Redesigning a nanobody against a ubiquitin Mut7-C domain-containing protein

The target, a ubiquitin Mut7-C domain-containing protein from Candidatus Rokubacteria bacterium: MERSGEAGGHPSRRSLADRRGAALRRGRRRVRRSLIVEVRLFATFTSYLPPRDRATGATALDVPAGATVDDVAVRLGIPEAMARVALVNGEDAGPERHLSAGDVVTLFPPLMGGV

The starting nanobody, numbered sequentially along the chain: QVQLVETGGGLVQTGGSLRLSCKASGRGLNLYTVGWFRQAPGKERDFVAKIIWGYGITTYADSVKGRFTISRDNASNMVYLLMNNLKPEDTAVYYCAAAHYIRLGFRDPGNIDYWGQGTQVTVSS

Co-folded model of the target and the binder:
Amino acid sequence: MERSGEAGGHPSRRSLADRRGAALRRGRRRVRRSLIVEVRLFATFTSYLPPRDRATGATALDVPAGATVDDVAVRLGIPEAMARVALVNGEDAGPERHLSAGDVVTLFPPLMGGV
Amino acid sequence: QVQLVETGGGLVQTGGSLRLSCKASGRGLNLYTVGWFRQAPGKERDFVAKIIWGYGITTYADSVKGRFTISRDNASNMVYLLMNNLKPEDTAVYYCAAAHYIRLGFRDPGNIDYWGQGTQVTVSS
Repeated sequence: MERSGEAGGHPSRRSLADRRGAALRRGRRRVRRSLIVEVRLFATFTSYLPPRDRATGATALDVPAGATVDDVAVRLGIPEAMARVALVNGEDAGPERHLSAGDVVTLFPPLMGGV
Repeated sequence: QVQLVETGGGLVQTGGSLRLSCKASGRGLNLYTVGWFRQAPGKERDFVAKIIWGYGITTYADSVKGRFTISRDNASNMVYLLMNNLKPEDTAVYYCAAAHYIRLGFRDPGNIDYWGQGTQVTVSS
């Protein structure tokens, strides 16, 4: 697991919180239960990455807890009508697959060609 | 039908490197995931690495990440496994494996459509 986060919580004004009702600001802040996932896009899908990430084909996303593979595609702006294949941690995943912190989500257009 | 033939196994010392090759033959290889499994004595076949041929999308078992690299060469229909920093626990028969890229569960040997005959890798202390 990569811990590359900017350890940069700037100090808050702490004297305002009381014990009872305040709850620890740091621990309950925004009840923002989010996940960091890595997203890898291939082929024509790389154009949906932020420009600085297109050369590597990958970006990190901060998504809400409970987010699905489809939610990642929506966040990146991949059109709903566009066919795609998704992997989570290298295994095929459906659009409704829920994500966990540290998951690697890979999206690409279906391969063409006959068998 | 796809046929797979492995070469490149051998004896190597701890810390050494070895490259395995898998010659694939058949039509429509670009639609396949090709990869490697290994089987140590007394153990089941374990997933090592795979590559989706058409896009070159790679996946590795955690135990080999950073040490092994899978690649393919379209001109020669070869899939390679470059193994660096080998350890005694890497000792095993290595098998090339293939399944259609949409097949669920490539990591499970029961979902593999085609196997090679295997090549022995032995890492000495």

All structures here, and all statements about binding, come from computational prediction rather than measurement.

1. The first variant has two replacements, L to Y at position 31 in CDR1 and L to F at position 104 in CDR3, and the modelled interface is about as good as before. The binder's L31 rests against L111 and G113 in the target's C-terminal tail. Y31 keeps these contacts, reaches G114 and hydrogen bonds to the backbone of M112, but the binder's N30 loses its own bond to that backbone. F104 adds the target's A93 to the D92 contact that L104 has. The larger rings touch more without a net benefit, so the starting design remains the template, the best design so far on which each variant is built.

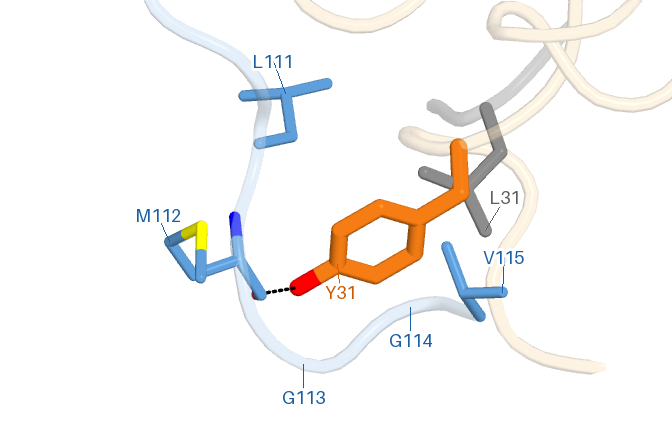
L to Y at position 31 beside target residues L111 to V115, with the old side chain gray, the new one orange and the target's residues blue. These views use one predicted model apiece and draw its polar contacts as dashes; the text goes by what most predictions agree on, which may be fewer bonds.

2. With I to L at position 57 in CDR2, the nanobody is expected to be a weaker binder. I57 lies against F42, T106 and F108 on the target's strands, and the L57 variant cannot be placed on the target reliably. Leucine is just as large and about as hydrophobic, but branches one carbon farther from the backbone, which suggests that this patch is sensitive to shape. I57 stays.

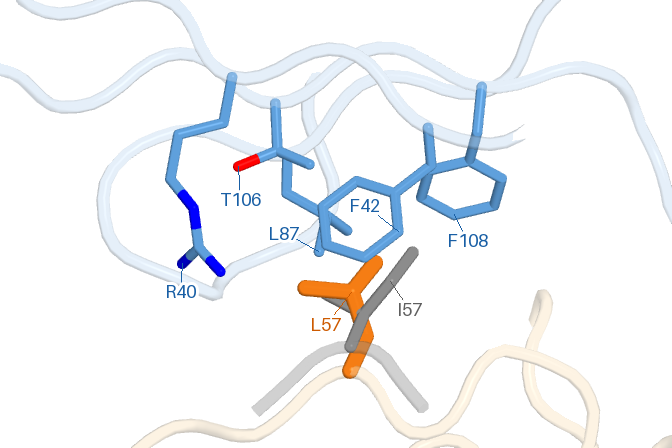
I to L at position 57, with target residues R40, F42, L87, T106 and F108.

3. Next come Y to L at position 101 and L to A at position 104, both in CDR3, and the modelled interface deteriorates sharply. In the template, Y101 sits against the target's V85, F108 and L111 and hydrogen bonds to the L111 backbone, while L104 touches D92. The variant's binding position is too uncertain to read contacts from. Losing the tyrosine's ring and hydroxyl is a plausible cause, but the two replacements cannot be separated here. Neither is kept.

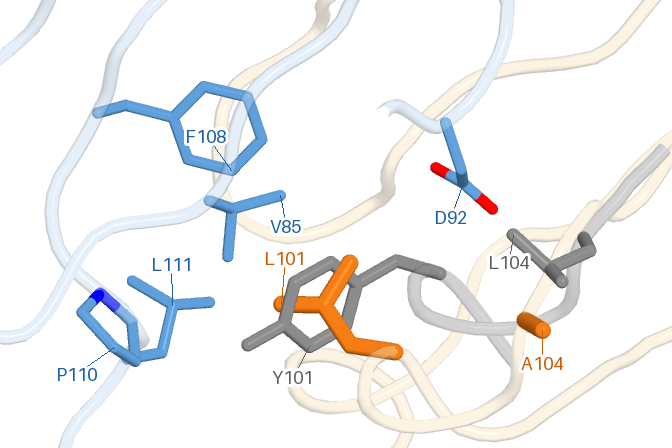
Y to L at position 101 and L to A at position 104, with target residues V85, D92, F108, P110 and L111.

4. Replacing F with I at position 106 in CDR3 leaves the modelled interface essentially level. Both side chains only graze the target's E91, so the aromatic ring seems to contribute little. The neighbouring binder residue R107 gains a hydrogen bond to the backbone of the target's N89, with no evident payoff. The template is unchanged.

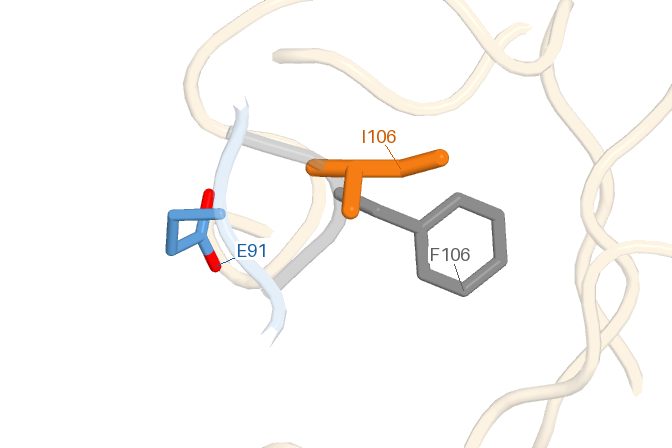
F to I at position 106, near the target's E91.

5. T to V at position 58 in CDR2 makes no appreciable difference to predicted binding. Neither residue keeps up a contact with the target, so exchanging a hydroxyl for a methyl group has little to act on, even right beside I57. The template keeps T58.

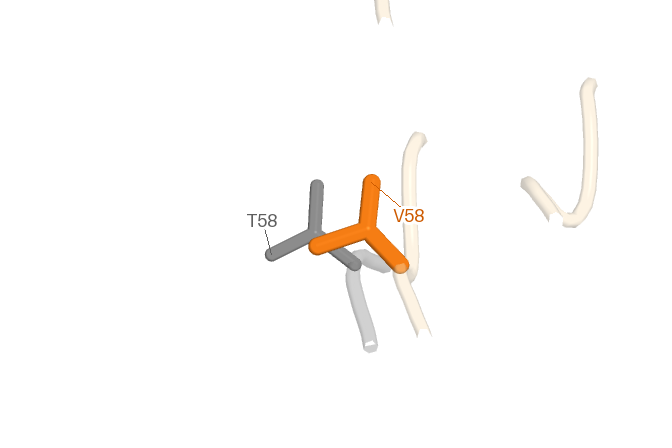
T to V at position 58, with no target residue near enough to be drawn.

6. This variant combines F to I at position 106 with R to G at position 107, and it is expected to be a much stronger binder. R107 lies against the target's E91 and forms a salt bridge with it. G107 only brushes that residue, and I106 has no persistent target contact. Since I106 alone is neutral in variant 4, the gain points to the glycine, at least alongside I106. The contacts do not explain it, as a salt bridge is lost. Perhaps glycine lets CDR3 take a conformation that arginine hinders. This variant becomes the template.

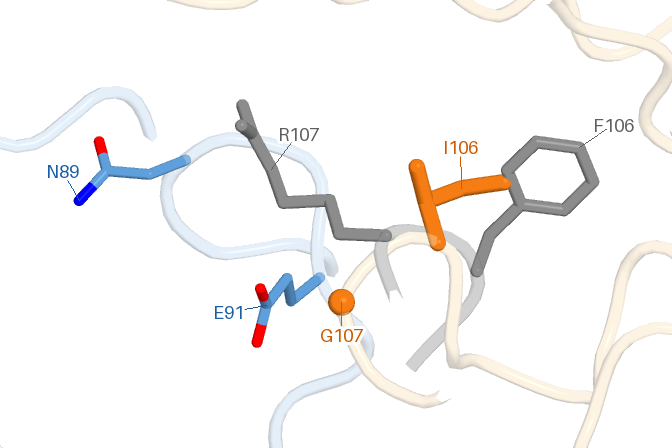
R to G at position 107 and F to I at position 106, with target residues N89 and E91.

7. The modelled interface deteriorates when L is replaced with K at position 31. Lysine hydrogen bonds to the backbone of the target's G113, but gives up the leucine's packing against L111 and G113. The tail has no acidic side chain for it to pair with, and an exposed hydrogen bond is probably poor compensation for nonpolar contact. L31 is retained.

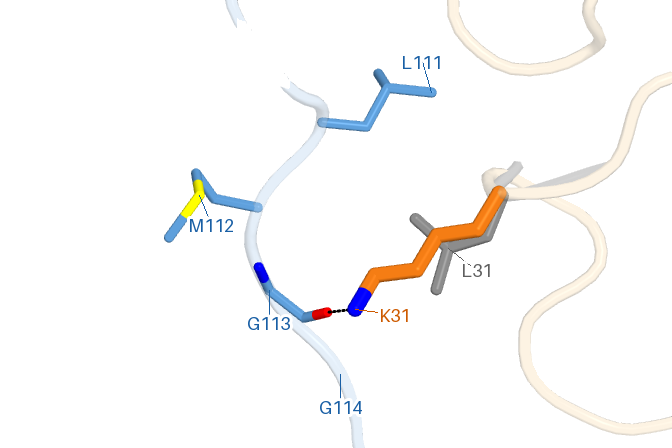
L to K at position 31, with target residues L111, M112, G113 and G114.

8. With G to R at position 105 in CDR3, the modelled interface improves. The glycine has no lasting contact with the target, whereas R105 reaches E91, lies against it and forms a salt bridge. This is the acidic partner that R107 had before variant 6, so the position from which a charge is offered seems to matter. R105 joins the template.

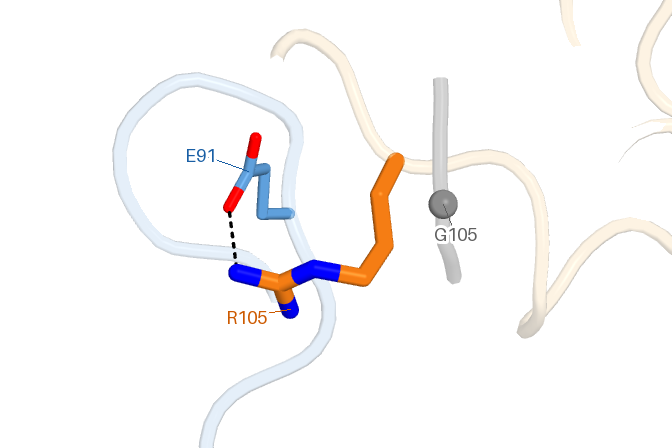
G to R at position 105, with the target's E91.

9. L to F at position 31, together with I to V at position 102 in CDR3, gives what is expected to be a weaker binder. F31 still meets the target's L111 but trades G113 for G114. I102 packs against the target's D92, while the shorter V102 only skims V85 and D92. The binder's K50 also stops packing against the target's G90. The fit looks looser in several places, and neither replacement can be blamed alone. Both are dropped.

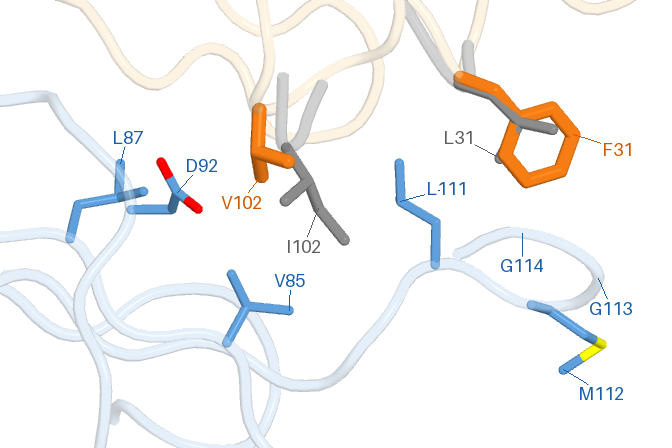
L to F at position 31 and I to V at position 102, with target residues including V85, D92, L111, G113 and G114.

10. I to R at position 102 is expected to make a stronger binder. Isoleucine touches the target's D92 but offers nothing to its charge. Arginine forms a salt bridge with D92 and also lies against V85, a good chemical match for a spot where an acidic residue adjoins a hydrophobic one. The binder's R105 loses its salt bridge with E91, so the new pairing appears to be worth more than the old. R102 is carried into the template.

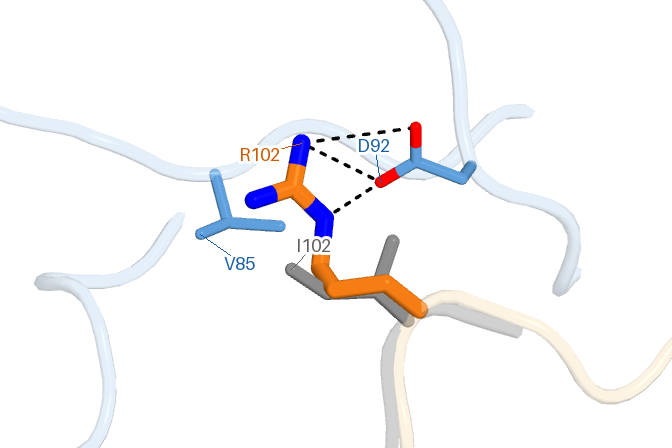
I to R at position 102, with target residues V85 and D92.

11. After Y to K at position 101, the modelled interface deteriorates severely. The tyrosine's contacts with the target's V85, F108 and L111 all disappear, along with its hydrogen bond to the L111 backbone. Lysine instead touches V115 at the very end of the target and hydrogen bonds to its backbone. This single replacement shows the importance of Y101 more directly than variant 3 does: a flexible, charged side chain apparently cannot stand in for the ring on this hydrophobic surface. Y101 stays.

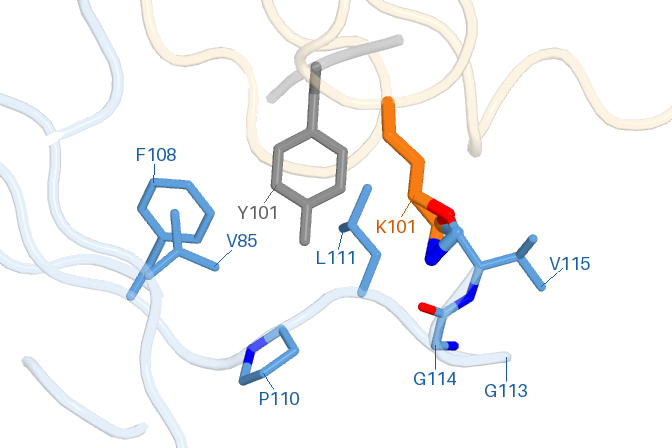
Y to K at position 101, with target residues including V85, F108, L111 and V115.

12. The variant with I to S at position 57 is expected to be a far weaker binder. The prediction settles on no dependable arrangement of the complex. Serine is small and polar, and presumably cannot cover the target's F42, T106 and F108 as isoleucine does. Taken with variant 2, this suggests that the site needs both nonpolar bulk and a particular shape. The template keeps I57.

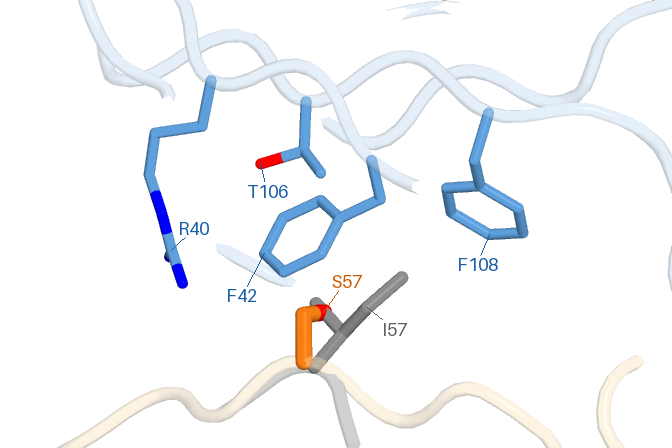
I to S at position 57, with the variant laid onto the earlier design's pose beside target residues R40, F42, T106 and F108.

13. Here I to K at position 57 is paired with Y to W at position 101, and the modelled interface deteriorates greatly. Both original residues contact the target's F108, and with both replaced there is no trustworthy pose to inspect. Lysine would bring a charge onto a largely nonpolar patch, while tryptophan is bulkier than tyrosine and lacks its hydroxyl. Given the other results at position 57, K57 could account for the loss by itself, so this says little about W101. Neither is adopted.

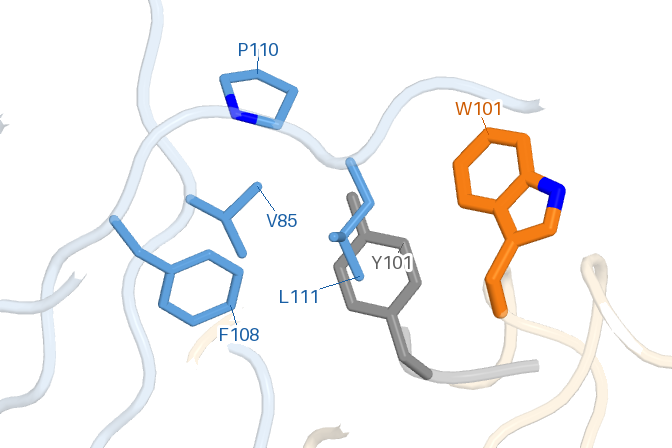
Y to W at position 101, with the variant laid onto the earlier design's pose beside target residues V85, F108, P110 and L111.

14. A much weaker binder is expected from R to Y at position 102. The arginine's salt bridge with the target's D92 and its packing against V85 are lost, and tyrosine makes only glancing contact with D92. The binder's R105 regains its salt bridge with E91, which does not rescue the design. Size alone evidently does not suit position 102, and arginine's charge and flexibility are the likely advantages. R102 remains.

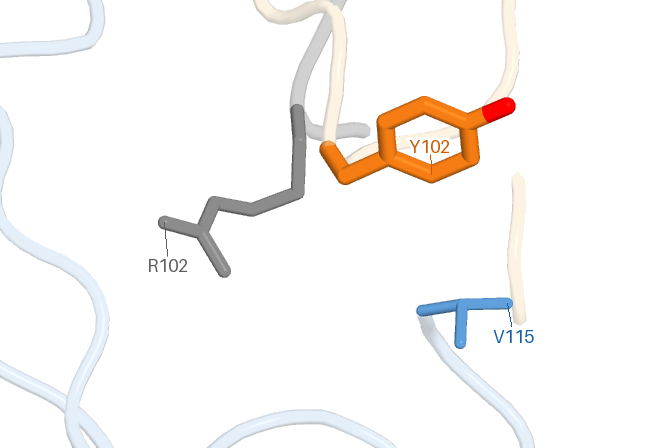
R to Y at position 102, with the old binder laid onto the new pose and the target's V115 drawn.

15. With T to K at position 58, the modelled interface holds roughly steady. Threonine and lysine both make only marginal contact with the target's R40, so the added positive charge seems too peripheral to matter. Nearby, the binder's Y55 gains contact with the target's F42, while its I52 loses contact with F108. The template stays as it is.

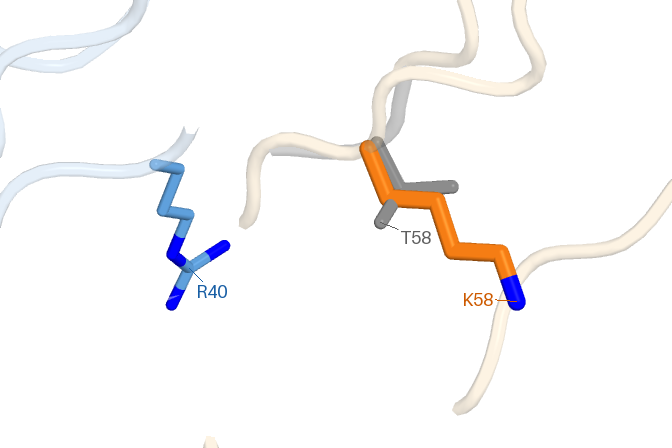
T to K at position 58, near the target's R40.

16. K to W at position 50 and G to Y at position 54, both in CDR2, make the modelled interface deteriorate. K50 touches the target's G90 and hydrogen bonds to its backbone, whereas W50 holds no regular contact. Y54 does pack against the target's L111, which G54 scarcely reaches. Elsewhere, the binder's L31 loses G113, Y55 loses A43 and I106 loses G90. The added bulk may unsettle the fit, though the two replacements cannot be judged separately. Neither is kept.

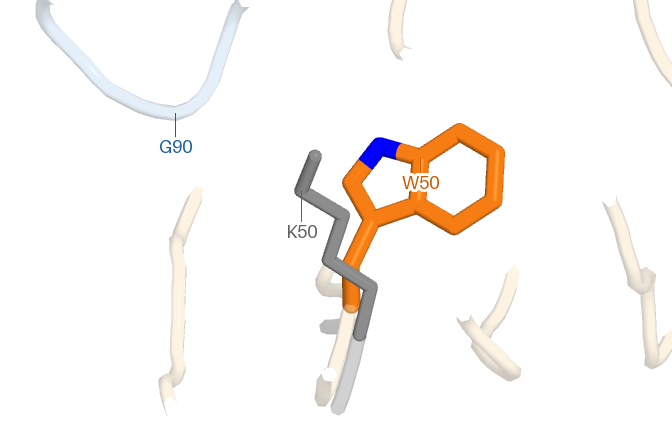
K to W at position 50, with the target's G90.

The best design overall is variant 10, which is expected to bind much more strongly than the starting nanobody and has a confidently predicted interface. Its replacements are all in CDR3: I to R at position 102, G to R at 105, F to I at 106 and R to G at 107.

Its sequence is: QVQLVETGGGLVQTGGSLRLSCKASGRGLNLYTVGWFRQAPGKERDFVAKIIWGYGITTYADSVKGRFTISRDNASNMVYLLMNNLKPEDTAVYYCAAAHYRRLRIGDPGNIDYWGQGTQVTVSS

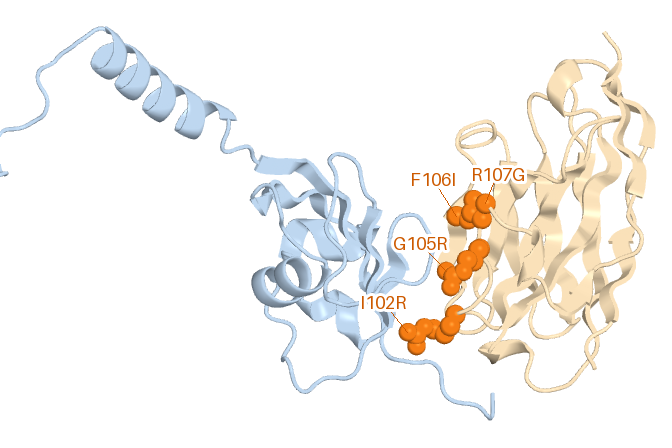
The whole final complex, with the target pale blue, the binder pale orange and the side chains that differ from the start as orange spheres.

The predictions favor a binder that covers the hydrophobic surface around the target's F108 and L111 with closely fitting side chains. That means isoleucine at binder position 57, against F42, T106 and F108, and tyrosine at 101, against V85, F108 and L111, with a hydrogen bond to the L111 backbone. Leucine at 31 suits the target's tail, although tyrosine is tolerated there alongside F104. The binder's I52, Y55 and T59 contact the target too, but are never replaced, so their preferences are untested. The same is nearly true of K50, which hydrogen bonds to the G90 backbone and is replaced only as part of a pair.

At the target's acidic loop, the predictions favor arginine at binder position 102, where it can reach both D92 and V85. Glycine is favored at 107 together with I106, which in the final model lies against G90 and E91 and makes a backbone hydrogen bond to E91. Arginine at 105 helps when introduced, though its salt bridge does not survive the arrival of R102. Position 58 is indifferent to the replacements tried.

The models argue against lysine at 31 or 101, leucine or serine at 57, tyrosine at 102, and large aromatics at 50 and 54 together. On this target, an extra contact or salt bridge does not by itself signal better predicted binding, and the gains come from adjusting CDR3 beside the acidic loop while leaving the hydrophobic contacts intact.